The starting design is a 76-residue, three-helix minibinder that sits against a spore coat protein from Enterobius vermicularis.

Starting design: QSPEEMEKYLINQYGDDPKELLELIKEIHSKSERSLERYRKMPPSPKVDEAIEELEGARESAEILIKKYEEKVKNQ

Target: MINQKYVDGCAATPAADCTCNINPVDLFLNFAVTGPTTDANGCDSYTATCTCTAGNTNCQVQLFDAVALGGNNVGNVPFTGTLTMTVTCPPGSDGLFFRGTLTSGATSTTINNFMSANCVNA

The two are predicted to dock like this:
């Protein structure tokens, strides 16, 4: 058990402030979710992937400010191919709200303050 | 969220294939159960309490729809 508790580093990690208290895998519908990993700020980070089947014309990620899907929509991001969302719980969220950076091809969009998501592949 | 509202949302987004809807509803139910287990262990707060209430409603609605859609799939 070497150096598990005492990491010498330049980063002060406010783990309680940017730890996700709920795993996105439990709130995101129809995503492949991996993580957590630790980002450059010492915070939990997840990767959520949404795939658009070839020929489908209504592929989009929908983000909601509630845990129930279909509620108040705070973001719609249409895409083709594969969309990757990097998901964090920023300081001040109490680990209850997410920040997502959605990347599809060269396009990147950041949405704040959501609690649930749906990957619509239709 | 009532069962009717959940069903309408899912059909609008994914179409009306009973087998596909049943799998999505089962996923919602499973996620609601896991999320509830986690939220119920958190310190009480207005946001945690609101999330619990919403997830209980979603779980109940999903349970109703699972029974409905299992019957629909059985009768195909």
């Amino acid at each position: 058990m070497i150096n598990q508790k005492y990491v010498d580093g330049c980063a002060a990690t406010p783990a309680a402030d940017c730890t996700c208290n709920i795993n996105p895998v439990d709130l995101f519908l129809n995503f492949a979710v991996t993580g957590p990993t630790t980002d450059a700020n010492g915070c939990d980070s997840y990767t959520a992937t949404c795939t658009c089947t070839a020929g489908n014309t209504n592929c989009q990620v929908q983000l909601f400010d509630a845990v129930a899907l279909g509620g108040n929509n705070v973001g719609n991001v249409p895409f083709t191919g594969t969309l990757t969302m990097t998901v964090t719980c920023p300081p001040g969220s109490d680990g209850l709200f997410f920040r997502g950076t959605l990347t599809s091809g060269a396009t990147s969009t950041t949405i704040n303050n959501f609690m649930s998501a749906n990957c619509v592949n239709a | 969220q009532s069962p009717e509202e959940m069903e309408k949302y899912l059909i609008n987004q994914y179409g009306d294939d009973p087998k596909e809807l049943l799998e999505l509803i089962k996923e919602i139910h499973s996620k609601s159960e896991r999320s509830l287990e986690r939220y119920r262990k958190m310190p009480p707060s207005p946001k945690v309490d609101e999330a619990i209430e919403e997830l209980e409603g979603a779980r109940e609605s999903a349970e109703i729809l699972i029974k409905k859609y299992e019957e629909k799939v059985k009768n195909q």

All structures and outcomes here are computed predictions, unverified by experiment.

Helix 1 of the binder presents Tyr9, Gln13 and Tyr14 to the target strands bearing Gln62, Asn118 and Val120. Helix 2 follows the target from Asn21 to Asn30, with binder Arg34 forming a salt bridge to target Asp26. Helix 3 covers the target's hydrophobic loop residues Val67, Leu96 and Phe97.

## Mutant 1: Met42Leu

The Met42Leu variant shows improved predicted binding. In the loop after helix 2, methionine rests against target Asn21 and Leu96, while leucine keeps only Asn21. Elsewhere, binder Tyr14 gains a hydrogen bond to target Asn30. The local contacts do not explain the improvement, but this becomes the running best.

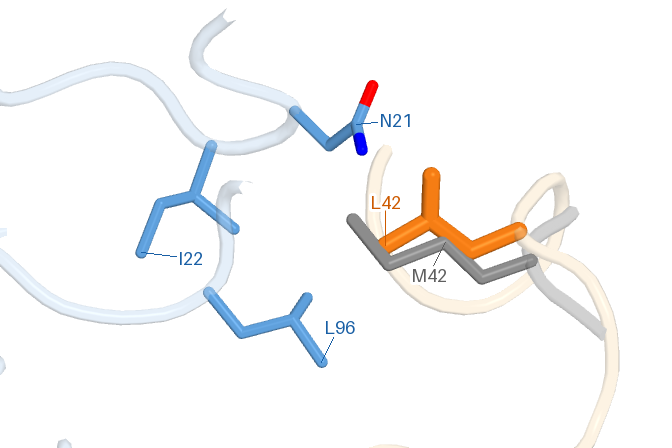
Met42Leu, with the old side chain gray, the new one orange, and target Asn21, Ile22 and Leu96 blue. These views use one predicted model apiece and draw its polar contacts as dashes; the text counts only contacts that most of the models share.

## Mutant 2: Tyr14Trp + Tyr39Arg

Relative to the running best, Tyr14Trp + Tyr39Arg makes the modelled interaction much weaker. Tryptophan lacks tyrosine's hydroxyl and loses the hydrogen bonds to target Asn30, Asn118 and the Cys119 backbone. Arginine keeps target Ile22 but leaves Val67, and the binder shifts. Either replacement could be responsible.

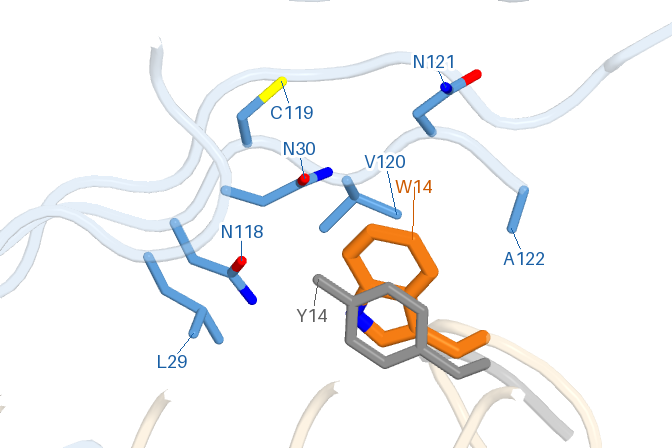
Tyr14Trp beside target Asn30, Asn118, Cys119 and Val120.

## Mutant 3: Gln1Val + Tyr39Ile

For Gln1Val + Tyr39Ile, the computed outcome is strongly negative for binding. Valine cannot reproduce glutamine's hydrogen bond to the target Leu69 backbone. Isoleucine meets target Leu96 instead of Ile22 and Val67, suggesting that hydrophobicity alone cannot substitute for the ring's shape.

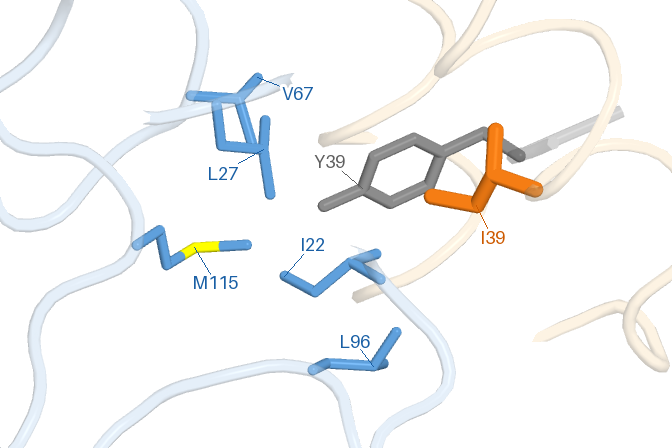
Tyr39Ile among target Ile22, Val67 and Leu96.

## Mutant 4: Leu24His

With Leu24His, predicted affinity stays about level with the running best. Leucine only grazes target Leu29 and Asn30, and histidine makes no lasting contact, so this position appears peripheral. The replacement is not kept.

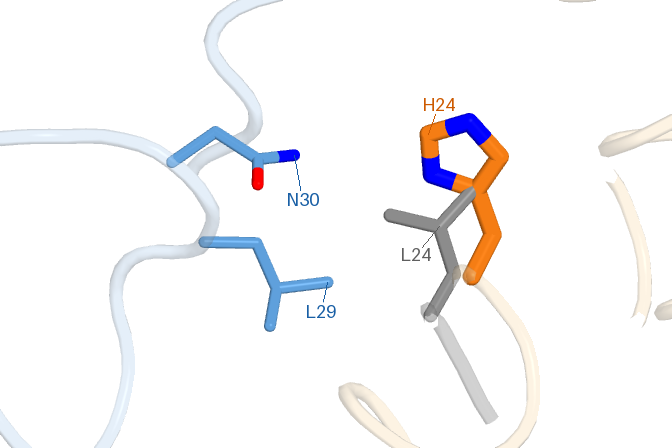
Leu24His near target Leu29 and Asn30.

## Mutant 5: Gln1Tyr + Ile28Met

Gln1Tyr + Ile28Met is expected to leave the binder less able to bind. Tyrosine loses the hydrogen bond to the target Leu69 backbone, while methionine preserves isoleucine's contacts with target Leu29 and Leu69. The cost could come from the missing bond or from ordering a more flexible side chain.

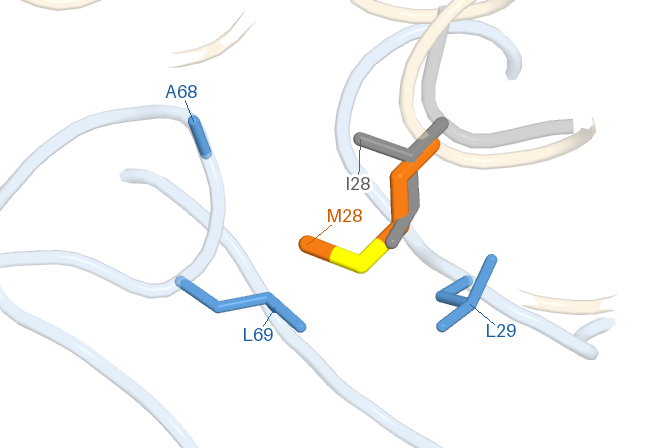
Ile28Met beside target Leu29 and Leu69.

## Mutant 6: Ser35Ala + Tyr39Asn

Consider Ser35Ala + Tyr39Asn, which greatly worsens predicted binding. Alanine gives up serine's hydrogen bond to the target Asp26 backbone. The small, polar asparagine reaches target Ile22 but not Val67, probably leaving hydrophobic surface less well covered. This pair alone cannot separate the two effects.

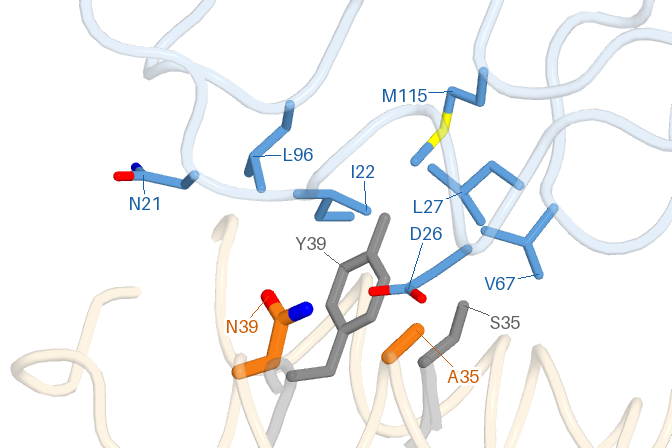
Tyr39Asn and Ser35Ala with target Ile22, Asp26 and Val67.

## Mutant 7: Gln13Asn + Ser35Ala

The Gln13Asn + Ser35Ala variant shows improved binding in the model. Asparagine keeps glutamine's hydrogen bond to target Gln62 and contact with Val120, and its backbone now bonds to target Asn58. Perhaps the shorter side chain lets the helix settle closer. Alanine again loses the bond to target Asp26, which points to Tyr39Asn as the likelier problem in the previous mutant. Both replacements carry forward.

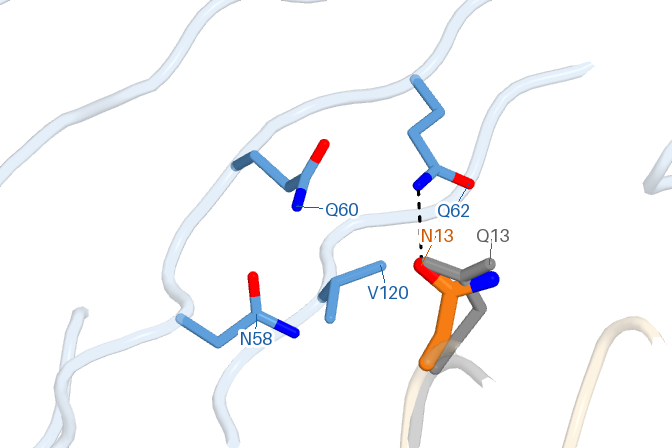
Gln13Asn beside target Asn58, Gln62 and Val120.

## Mutant 8: Tyr9Leu + Arg38Leu

Compared with the running best, Tyr9Leu + Arg38Leu weakens the predicted interaction. Binder Tyr9 hydrogen-bonds to target Gln62 and Asn118 and lies against Phe64, whereas leucine touches only target Leu69. Replacing Arg38 removes a hydrogen bond to the target Asn21 backbone. Neither leucine side chain can supply these polar links.

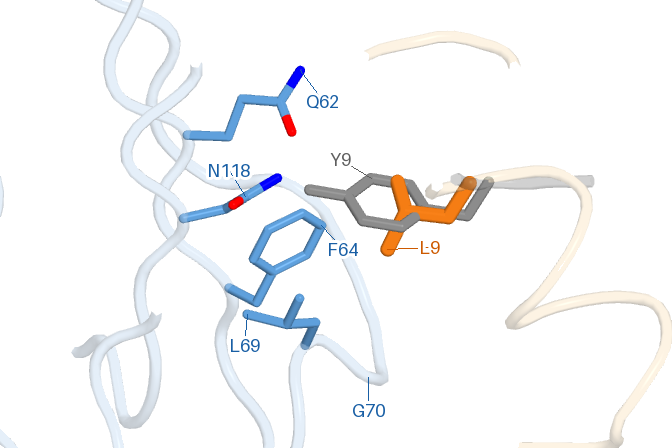
Tyr9Leu among target Gln62, Phe64, Leu69 and Asn118.

## Mutant 9: Tyr39Leu

Computed against the running best, Tyr39Leu comes out negative for binding. Leucine holds target Ile22 but loses Val67. This single replacement isolates the position, and supports the inference that tyrosine's long, flat side chain matters because it spans both target residues.

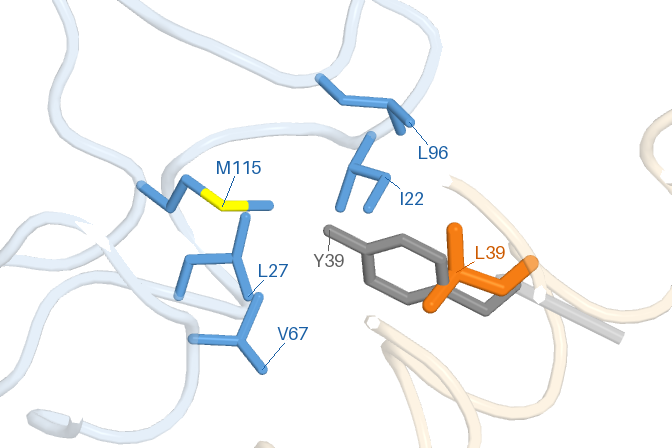
Tyr39Leu with target Ile22 and Val67.

## Mutant 10: Ala35Gln + Leu42Met

With Ala35Gln + Leu42Met, predicted affinity falls sharply. Glutamine bonds to the target Asp26 backbone, and methionine regains target Leu96, yet binder Arg38 loses its bond to target Asn21. Reversing the earlier gain at position 42 probably contributes, and bulk at 35 may disturb neighbouring contacts. Added contacts need not mean a better fit.

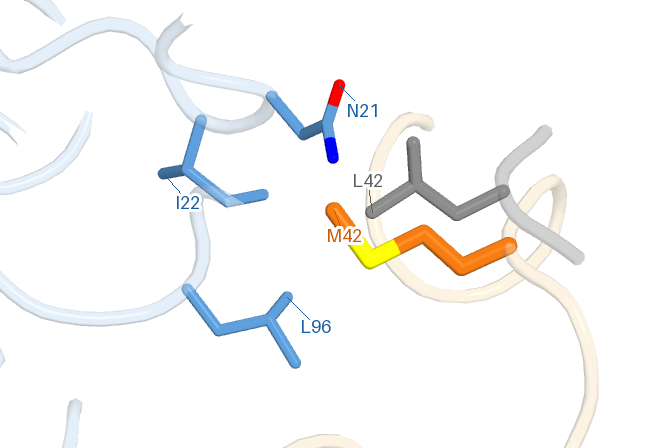
Leu42Met beside target Asn21, Ile22 and Leu96.

## Mutant 11: Leu24Ala + Leu55Pro

Leu24Ala + Leu55Pro is predicted to leave the binder far less able to bind. Alanine removes only glancing contacts. Proline still touches target Val67, but binder Glu54 loses its hydrogen bond to that residue's backbone. Proline lacks the amide hydrogen a helix needs, so distortion of helix 3 is a plausible cause.

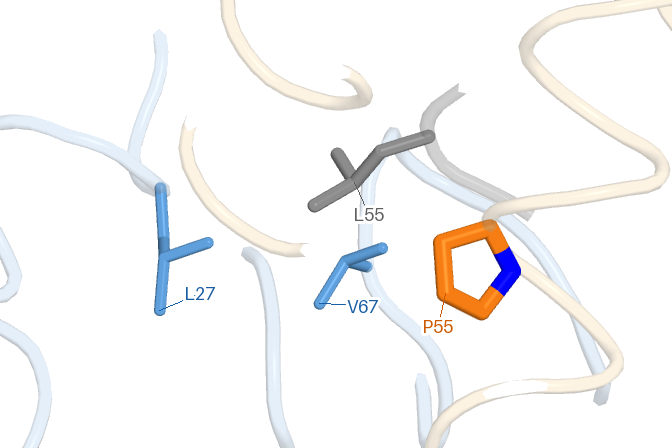
Leu55Pro near target Leu27 and Val67.

## Mutant 12: Glu23Pro + Ala51Ser

Consider Glu23Pro + Ala51Ser, which improves modelled binding. Position 23 has no stable target contact before or after, and serine rests on target Val67 as alanine does. Elsewhere, binder Tyr14, Glu27 and Lys47 gain contacts with target Ala122, Asn30 and Met115, respectively, while others are lost, including binder Gln1's bond to target Leu69. The contacts offer no clear explanation. Both replacements join the running best.

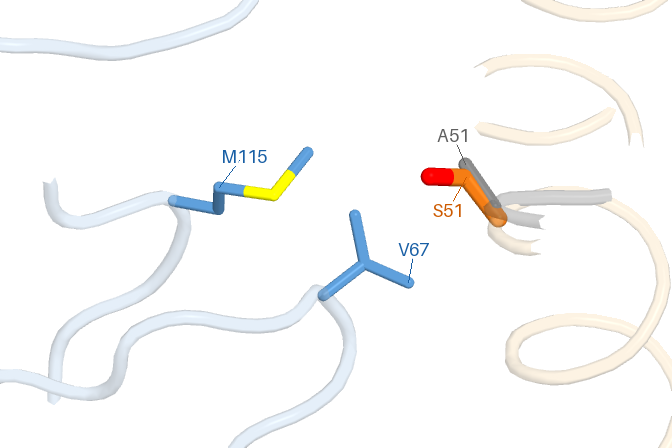
Ala51Ser beside target Val67 and Met115.

## Mutant 13: Leu55Gly

The Leu55Gly variant shows essentially unchanged predicted binding and is not kept. Glycine gives up most of the contact with target Val67, so leucine's packing seems dispensable. That fits the idea that proline's difficulty here lies in the backbone.

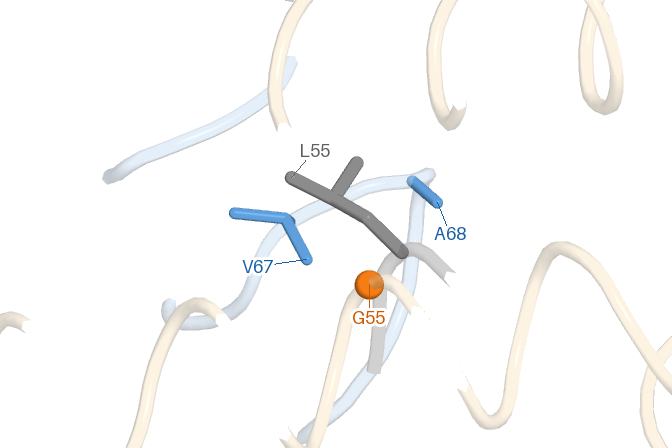
Leu55Gly near target Val67 and Ala68.

## Mutant 14: Ala35His + Lys47Asp

Relative to the running best, Ala35His + Lys47Asp makes the computed interaction much weaker. The binder shifts, and histidine meets target Met115, whereas alanine sits by Asp26 and Leu27. The short, charged aspartate loses lysine's contacts with target Leu96, Phe97 and Met115. Crowding at 35, negative charge at 47, or both may be responsible.

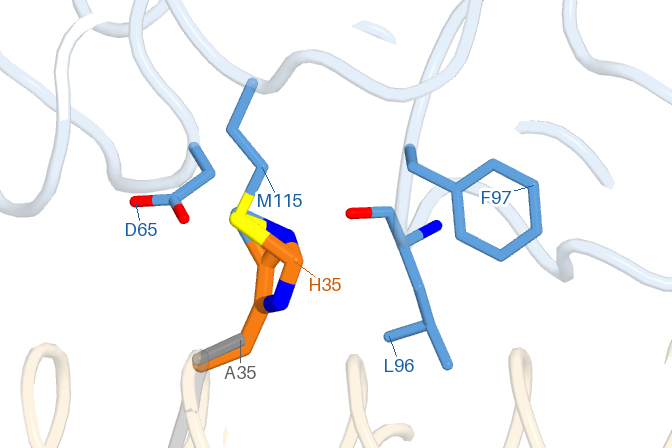
Ala35His near target Leu96, Phe97 and Met115, with the old binder laid onto the new pose.

## Mutant 15: Asn13Glu + Ser51Val

For Asn13Glu + Ser51Val, the computed effect on binding is strongly negative. Glutamate keeps the hydrogen bond to target Gln62 but loses Asn58 and Val120. Valine, branched and bulkier than serine, contacts target Met115 instead of Val67. Both sites may prefer short side chains, though their effects are not separated.

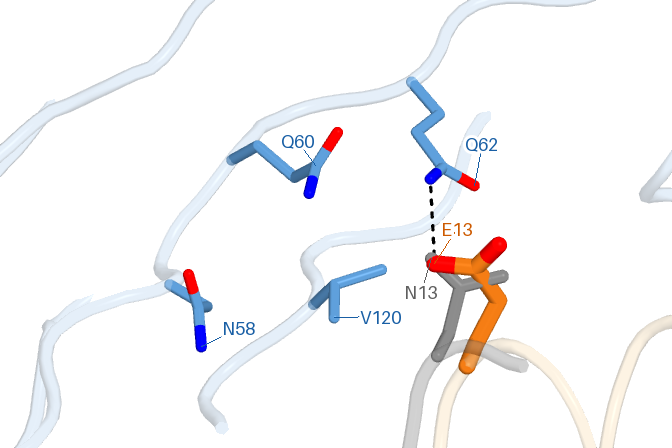
Asn13Glu beside target Asn58, Gln62 and Val120.

## Mutant 16: Ile28Leu + Glu54Gln

With Ile28Leu + Glu54Gln, predicted affinity is roughly retained. Leucine still lies against target Leu29, and glutamine against target Val67. Both are close in size to the residues they replace, and the charge at 54 appears unnecessary. Neither carries forward.

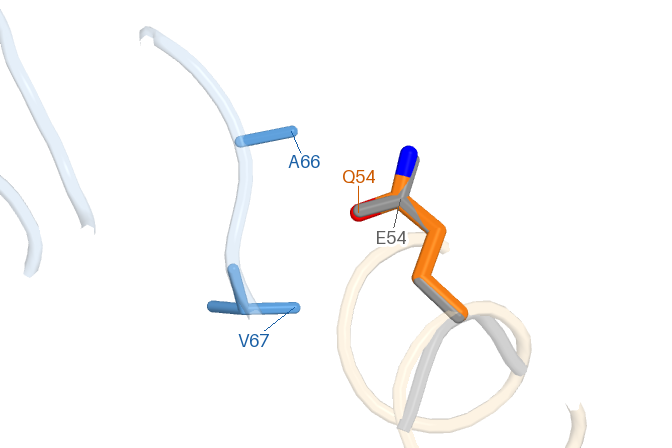
Glu54Gln beside target Ala66 and Val67.

## Mutant 17: Lys47Ser

Lys47Ser is expected to leave the binder about as able to bind, and is not kept. Serine merely brushes target Leu96 and loses Phe97 and Met115. Losing lysine's packing is therefore unlikely, by itself, to explain the result of Ala35His + Lys47Asp.

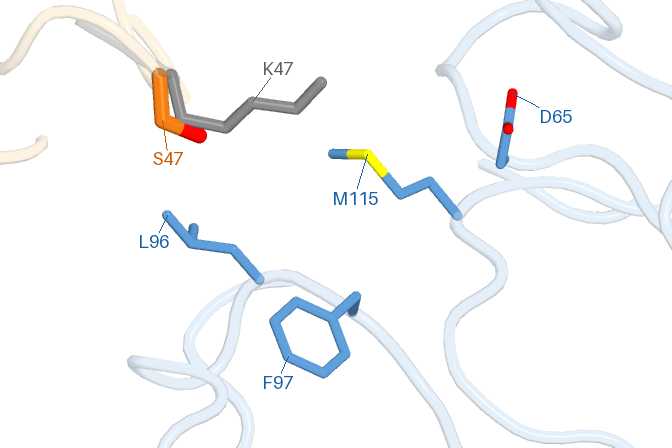
Lys47Ser near target Leu96, Phe97 and Met115.

## Mutant 18: Tyr9Leu + Ala35His

Consider Tyr9Leu + Ala35His, which greatly worsens predicted binding. Leucine retains contact with target Phe64 and Leu69 but loses the hydrogen bonds to Gln62 and Asn118. Histidine adds bonds to the backbone of target Asp26 and Leu27, yet binder Leu42, Val48 and Glu54 each lose a contact. A large residue at 35 may again disturb the surrounding fit.

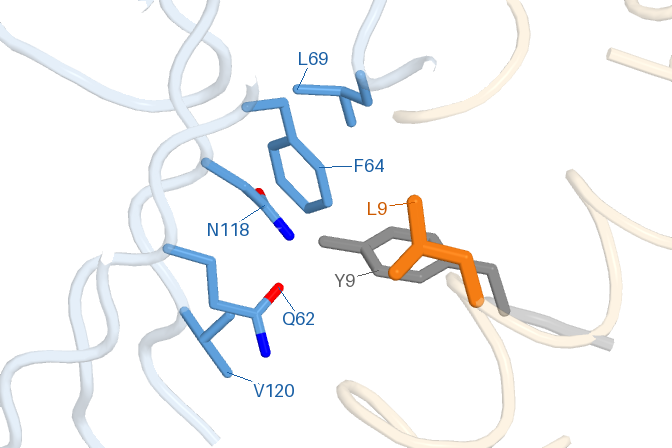
Tyr9Leu with target Gln62, Phe64, Leu69 and Asn118.

## Mutant 19: Tyr9Val + Ile28Lys

The Tyr9Val + Ile28Lys variant shows greatly reduced predicted binding. The binder cannot be placed reliably, so its new contacts are unknown. Valine cannot supply tyrosine's hydrogen bonds, and lysine would bring charge beside target Leu29, either of which could undermine the interface.

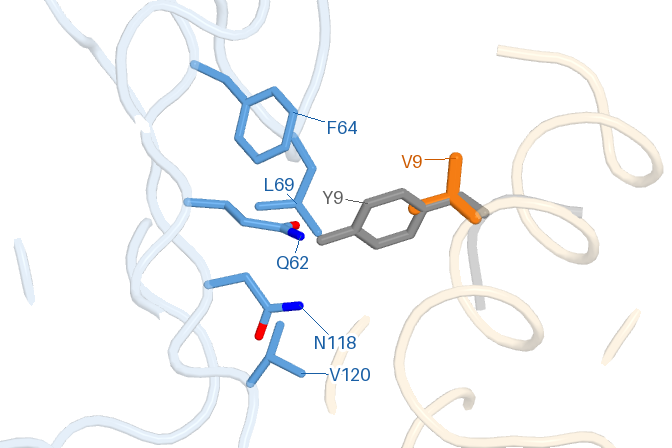
Tyr9Val laid onto the earlier design's pose, near target Gln62, Phe64 and Asn118.

## The final design

The overall best is mutant 12, carrying Gln13Asn + Glu23Pro + Ser35Ala + Met42Leu + Ala51Ser. It is predicted to bind far better than the starting design, with a confidently modelled interface.

Final design: QSPEEMEKYLINNYGDDPKELLPLIKEIHSKSERALERYRKLPPSPKVDESIEELEGARESAEILIKKYEEKVKNQ

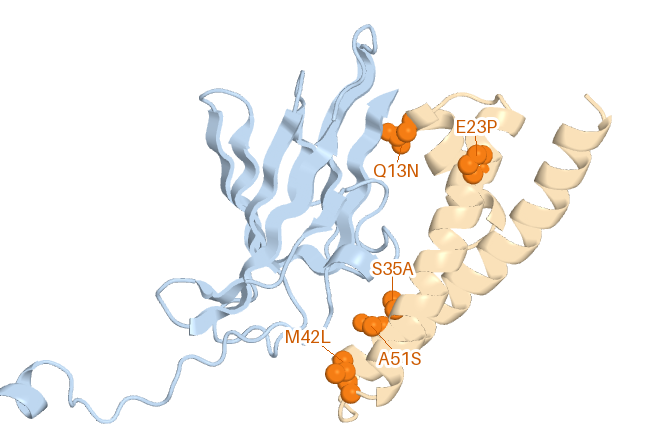
The final complex, with the target pale blue, the binder pale orange, and side chains that differ from the start as orange spheres.

## What this target wants

On helix 1, the predictions favor side chains that combine packing with hydrogen bonding: Tyr9 and Tyr14 against the target strands around Gln62 and Asn118, and a short, neutral Asn13 near target Asn58.

Along helix 2, they favor an aliphatic residue at 28 against target Leu29, a small one at 35, and Tyr39 spanning target Ile22 and Val67, followed by leucine at 42. Binder Glu27, Lys31 and Arg38 bond to the target backbone, and Arg34 pairs with target Asp26, though none is tested alone. On helix 3, a small residue at 51 appears to suit target Val67, while positions 47, 54 and 55 tolerate some change.

The predictions argue against replacing the interface tyrosines, enlarging 35 or 51, placing charge at 13 or 28, or putting aspartate at 47 or proline at 55. Of these cautions, only the one for Tyr39 rests on a single replacement, and the rest are inferred from pairs.